Nanobody substitutions against an HTH ArsR-type domain protein

The nanobody covered a surface of this HTH ArsR-type domain-containing protein made of several helices, adjoining strands and their connecting loops, where acidic side chains lay among small and hydrophobic ones. All structures and outcomes here were computed by a structure prediction model, not measured, and real binding may differ.

Target sequence: MTTATQPSKAASDDACCSTASEGGLSEEAAEQVASLLKALADPVRLRLYSAIAARGEEVCVCDIPDVGVAQPTVSHHLRKLRDAGLVDCERRGTWVYYWAVPEALNAARDFMSGNAPGA

Starting nanobody: QVQLAESGGGLVQPGGSLRLSCSASGGIDRPSVMGWYRQAPGKQRELVASILIAETGVTNYADSVKGRFTISRDNVEKRVYLEMNNLKPEDTAVYYCNAKRGPREYWGQGTQVTVSS

Predicted complex (target, then binder):
């Protein structure tokens, strides 16, 4: 007999649906941080990101260390990192250069250390 | 050569609002990050807000402005905005637009924001 607790007691919560910036991440901030973490939740992408970030500067795609990837290709993983904003790139002649975007990672790092970005 | 131009600064009373705008000219490559910094007299320049230009559009704010300031971008006009609400005297500073692409970093000349009665 478990009818005492209902999930439908949101009526008063709906009337008080203020998204004030006190406590926890806002819905928008949570989506942003989750997208970043999802992009890094892959061993190959973690290794690629760390190799690029360790340079502290731009790195030619040809100088990115071999991480032993059979599939998906390195290009596919780099695109996922770029779409998330963790790296960016620029073509110069026949070569593509990559760099880390630390501002993206810092937002996730702040969340993980208890300092919520935005509210 | 890349040039950033700020606008929208001015004098406003406490509790008021201002909207800063920053545009890039001269065929700038798309930056990875754009943002706003400020410097009050006798103080170090500090980050106010930043936004990634990537699809995620991740934003970051200084604690002192959270909930009052909003950074946004306009992809069509390649502009970045800072909506400043509930302004306080301690927000008085020169506000600088900043853009980063890899090792390259660009600064605007700054726009004065003064909050006083």

Numbering runs sequentially along each chain rather than following an antibody scheme. Each candidate was made from, and compared with, the incumbent, the best design up to that point.

1. S32E changed a CDR1 serine that hydrogen-bonded to target Asp88 and Trp99 and lay against Val101. Computed binding went down. The glutamate kept a hydrogen bond to Trp99 but brought its negative charge beside Asp88, which lost its salt bridge with binder Arg30. Repulsion between the acids was the likely cause.

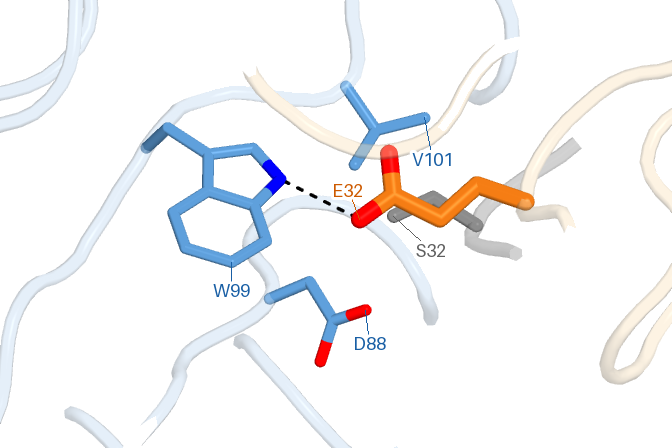
S32E beside target Asp88, Trp99 and Val101, with the old side chain gray, the new one orange and target residues blue. Throughout, dashed lines are the polar contacts of just the one model drawn; the description keeps to bonds found in a majority of the models.

2. R104P replaced a CDR3 arginine that formed salt bridges with target Glu58 and Glu90, close to the target's Arg92. The candidate was predicted to bind more weakly. Proline only grazed Glu58, and binder Arg101 lost its hydrogen bond to the backbone of target Cys89. Losing the charge pairs and stiffening the loop may both have contributed.

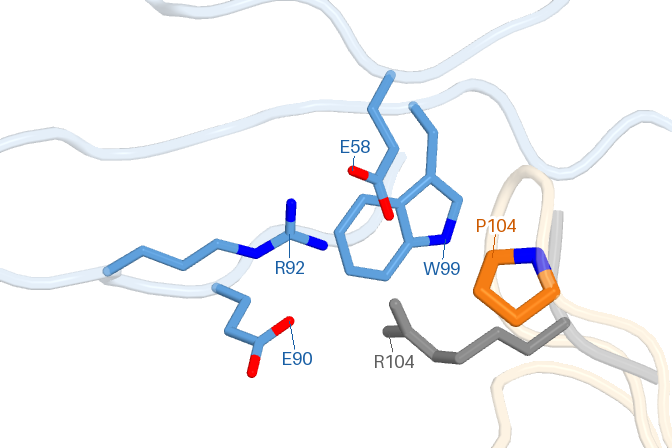
R104P with target Glu58, Glu90, Arg92 and Trp99.

3. L52D altered the CDR2 leucine resting on target Gly85, Glu103 and Ala104. Computed binding went down sharply, and no reliable complex emerged. Aspartate would have put a charge in a largely nonpolar spot, next to the already negative Glu103.

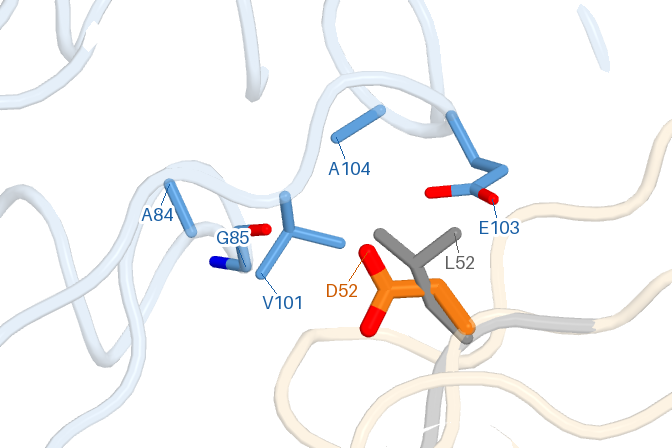
L52D, laid onto the earlier design's pose, with target Gly85, Glu103 and Ala104.

4. E55D+G57L changed a CDR2 glutamate near target Asp83 and a glycine whose backbone hydrogen-bonded to target Gln32. Computed binding stayed about level, so the incumbent remained. The shorter acid still sat near Asp83, and the leucine hardly reached Gln32, which bonded to the backbone of binder Thr59 instead. The loop seemed to trade contacts evenly.

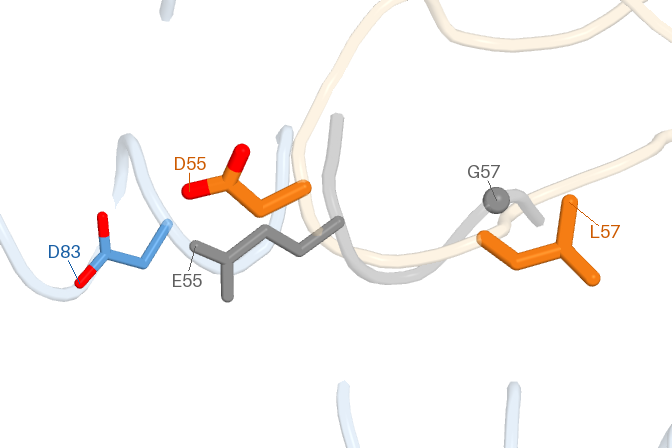
E55D+G57L with target Asp83.

5. L52F+V58A paired a substitution at the leucine on target Gly85, Glu103 and Ala104 with one at the CDR2 valine against target Gln32 and Leu36. This candidate was predicted to bind far more weakly and had no trustworthy placement. The ring may have been too bulky, or the alanine too small to cover Leu36; the pair did not separate these explanations.

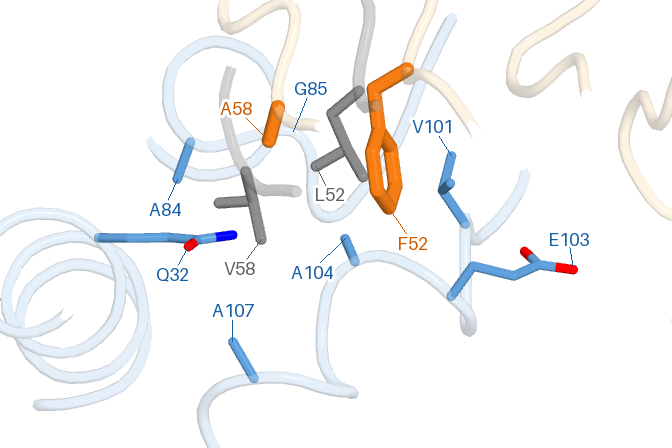
L52F+V58A with target Gln32, Gly85, Glu103 and Ala104.

6. L52I exchanged the same leucine, on target Gly85, Glu103 and Ala104, for its isomer. Computed binding went up, and the candidate became the incumbent. Isoleucine stayed against Glu103 and Ala104, while binder Glu55 no longer lay close to target Asp83. Earlier branching of the side chain may have seated the loop better, though the contacts gave no clear explanation.

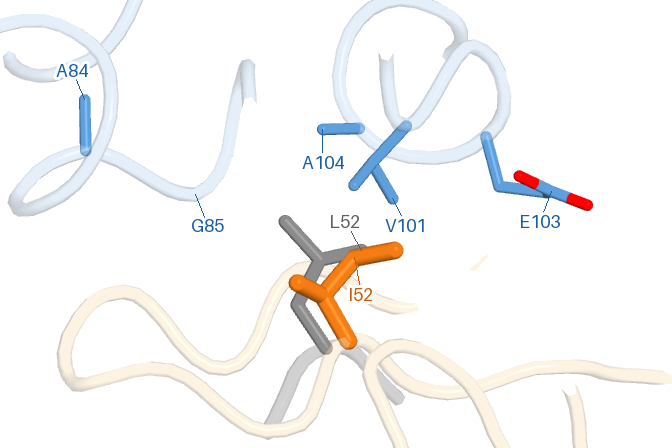
L52I with target Gly85, Glu103 and Ala104.

7. G102T added a side chain to a CDR3 glycine that just brushed target Trp99. The prediction was for weaker binding. Threonine met target Glu57 and Trp99 and hydrogen-bonded to the backbone of Ala100, but CDR2 lost contacts with target Gln32, Leu36 and Ala84, and binder Arg101 neared target Arg92. The local gain apparently came with an unfavorable shift elsewhere.

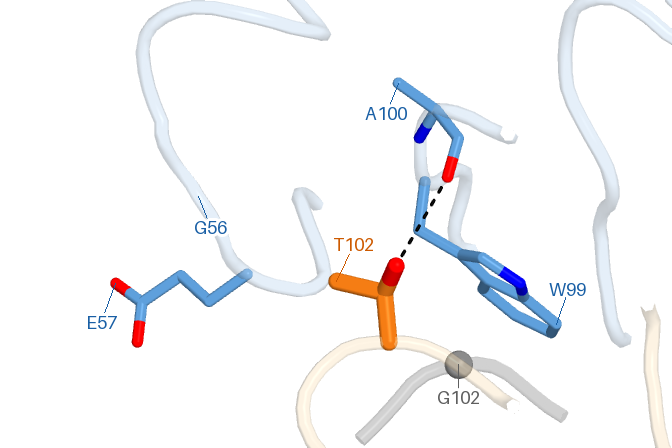
G102T with target Glu57, Trp99 and Ala100.

8. I52L+P103S restored leucine where isoleucine touched target Glu103 and Ala104, and replaced a CDR3 proline lying against target Glu58. Computed binding was essentially unchanged, and neither substitution was kept. Leucine also reached target Gly85 and Val101, and the serine's backbone hydrogen-bonded to Glu58. Either the serine offset the reversion, or isoleucine's advantage was not robust.

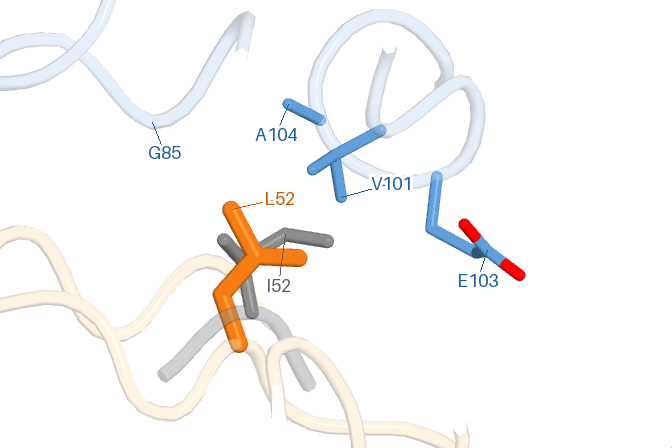
I52L with target Gly85, Val101, Glu103 and Ala104.

9. I52Y put an aromatic ring in place of the isoleucine against target Glu103 and Ala104. Predicted binding was much weaker, with no dependable arrangement of the two chains. As with the phenylalanine candidate, the ring was plausibly too large for the space.

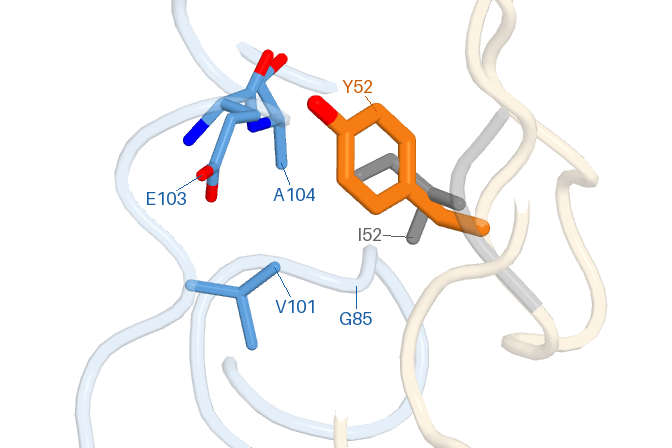
I52Y with target Gly85, Val101, Glu103 and Ala104.

10. I52N swapped that isoleucine, on target Glu103 and Ala104, for a neutral amide of similar size. Computed binding went down steeply, and the model could not place the nanobody with confidence. Since asparagine carries no charge, repulsion could not be the whole story at this position, which appeared to need a nonpolar side chain.

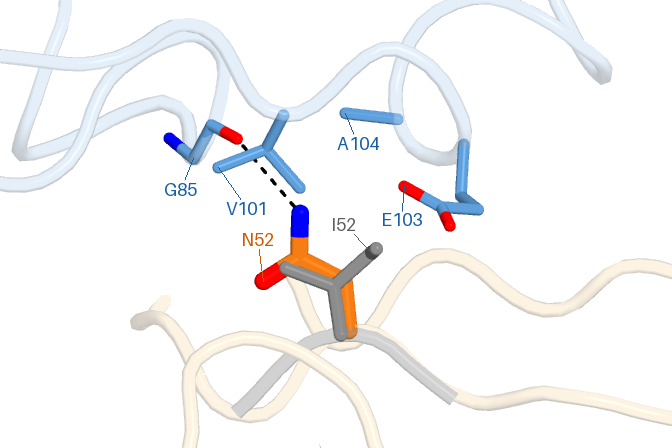
I52N with target Gly85, Val101, Glu103 and Ala104.

11. P103G removed the CDR3 proline ring that rested on target Glu58. The candidate was predicted to bind about as tightly as the incumbent, which stayed. Like serine before it, glycine made a backbone hydrogen bond to Glu58, perhaps compensating for the ring's contact and rigidity.

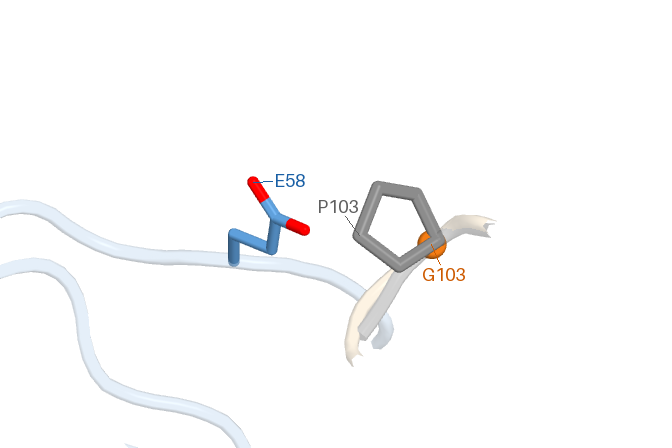
P103G with target Glu58.

12. T56L+T59Q replaced two CDR2 threonines. Thr56 lay against target Ala84 and hydrogen-bonded to its backbone, while Thr59 skimmed target Gln32. The candidate was predicted to bind more tightly, and both substitutions were carried forward. Leucine spread across target Ser35, Leu36 and Ala84, and the backbones of binder Leu56 and Glu55 bonded to that of target Asp83. The Gln59 backbone took over the bond to Gln32 from binder Gly57. Greater nonpolar burial was a plausible reason, but neither substitution was tested alone.

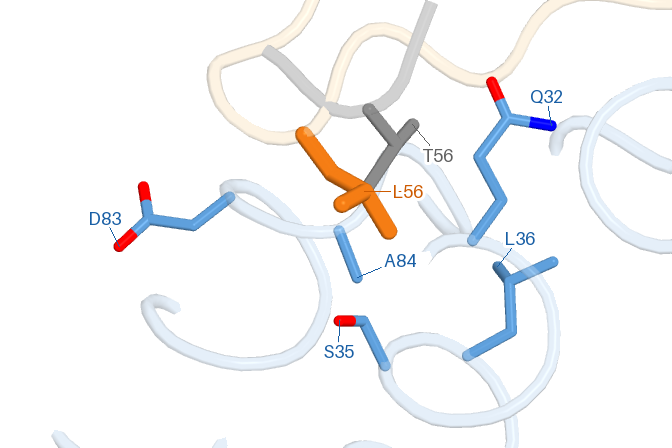
T56L with target Gln32, Ser35, Leu36, Asp83 and Ala84.

13. L56W enlarged the leucine that covered target Ser35, Leu36 and Ala84 and made a backbone bond with Asp83. Computed binding went down by a wide margin. Tryptophan kept the backbone bond and touched Ser35, Asp83 and Ala84 but missed Leu36, and binder Gln59 lost its bond to target Gln32. The indole probably could not settle where leucine had.

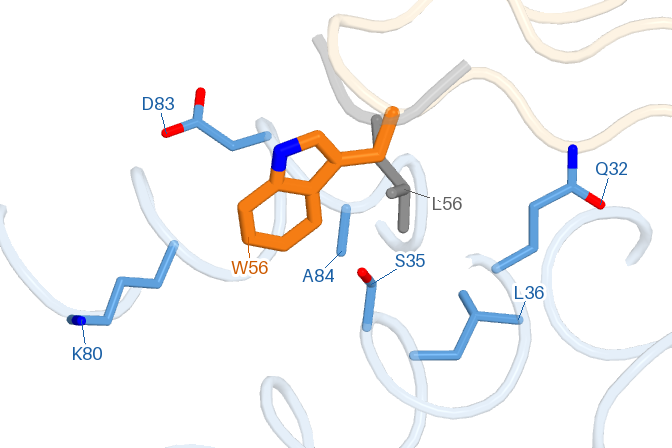
L56W with target Ser35, Leu36, Asp83 and Ala84.

14. G57Y+R101E changed the CDR2 glycine, by then only marginally touching target Gln32, and a CDR3 arginine. That arginine formed a salt bridge with target Glu90, leaned on Trp99 and bonded to the Cys89 backbone. The prediction was for far weaker binding, without a credible docked structure. Reversing the charge opposite Glu90 was the likelier cause, although tyrosine could also have strained CDR2.

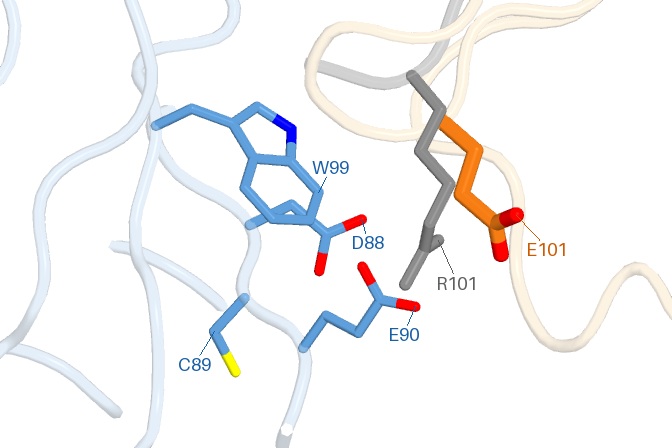
R101E with target Asp88, Cys89, Glu90 and Trp99.

15. P31Y+G57N replaced a CDR1 proline at the fringe of target Asp88 and the glycine at the fringe of target Gln32. Computed binding went down. Tyrosine added little contact, and the asparagine's backbone bonded to Gln32 in place of binder Gln59. Binder Arg30 lost its salt bridge with Asp88, suggesting a disturbed CDR1, though either substitution could have been responsible.

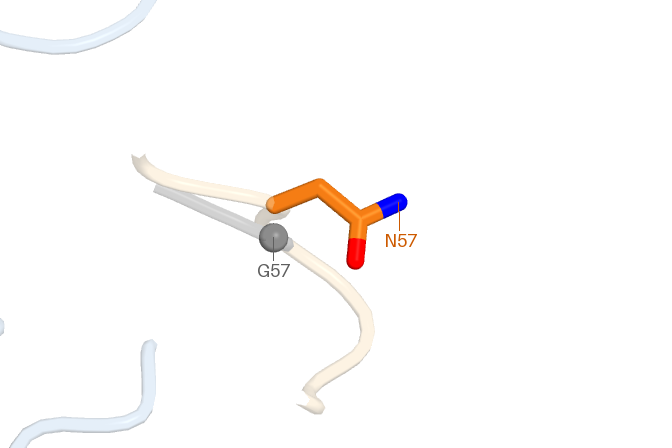
G57N, with no target residue close enough to be drawn.

16. A54S added a hydroxyl to a CDR2 alanine in slight contact with target Arg82, Asp83, Ala84 and Gly85. Computed binding held roughly steady, and alanine was retained. Serine touched the same stretch just as lightly, apparently small enough to fit but finding no hydrogen-bond partner on the target.

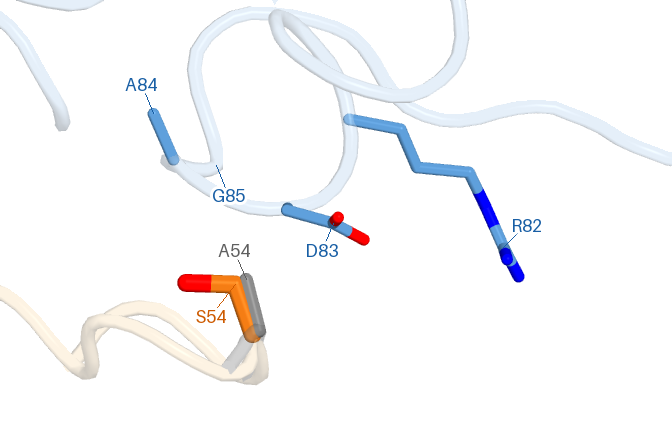
A54S with target Arg82, Asp83, Ala84 and Gly85.

17. G102Y returned to the CDR3 glycine that brushed target Trp99. Computed binding went up, making this candidate the incumbent. Tyrosine lay against target Glu57, Glu58 and Trp99, and the framework's Asn60 gained a hydrogen bond to the backbone of target Ala107. Unlike the short, branched threonine, the ring seemed able to span this patch without dislodging CDR2.

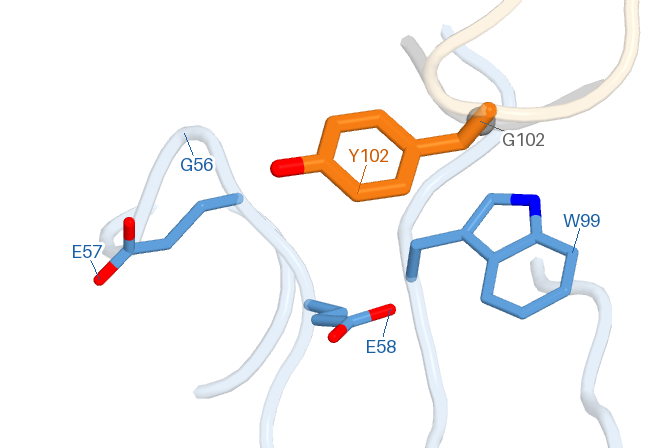
G102Y with target Glu57, Glu58 and Trp99.

18. A54R lengthened the alanine that lightly touched target Arg82 through Gly85. The candidate was predicted to bind more weakly. Arginine formed a salt bridge with target Asp88 but pressed against Gly85 and the similarly charged Arg82, and binder Val58 lost contact with target Gln32. Crowding and repulsion probably outweighed the new charge pair.

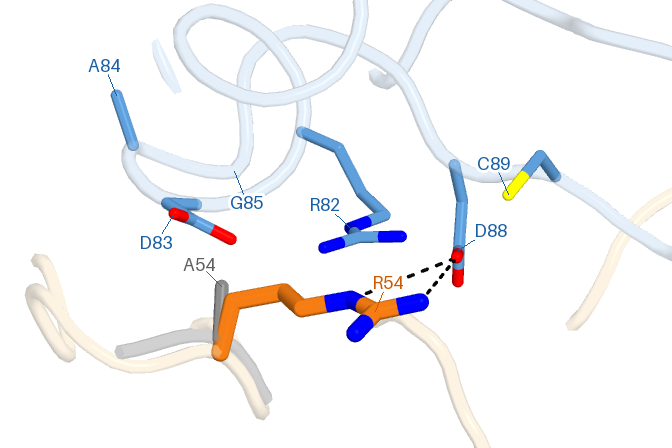
A54R with target Arg82, Gly85 and Asp88.

The best design was candidate 17, carrying L52I+T56L+T59Q+G102Y. It was predicted to bind far more tightly than the starting nanobody, with a confidently modelled interface.

Final nanobody: QVQLAESGGGLVQPGGSLRLSCSASGGIDRPSVMGWYRQAPGKQRELVASIIIAELGVQNYADSVKGRFTISRDNVEKRVYLEMNNLKPEDTAVYYCNAKRYPREYWGQGTQVTVSS

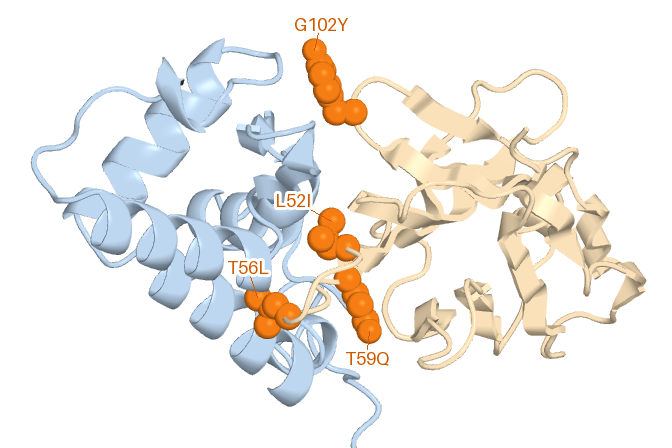
The final complex, with the target pale blue, the binder pale orange and side chains that differ from the start as orange spheres.

Overall, the predictions favored medium-sized aliphatic side chains in CDR2. Binder position 52, against target Gly85, Glu103 and Ala104, did best with isoleucine, accepted leucine and rejected the acidic, amide and aromatic options tried. Position 56 suited leucine over target Ser35, Leu36 and Ala84, introduced together with Gln59 and alongside Val58; tryptophan there was strongly disfavored. Position 54 did best kept small.

Along the target's strands and loops, the predictions favored a tyrosine at binder position 102, against target Glu57, Glu58 and Trp99, and a serine rather than an acid at position 32, facing target Asp88. Binder Arg30, Lys100 and Arg101 paired with target Asp88, Glu103 and Glu90 respectively, and Arg104 appeared worth keeping, while position 103 was tolerant. The main things to avoid were new acids facing the target's carboxylates, bulky rings at binder positions 52 and 56, and a long basic side chain pressed against target Arg82.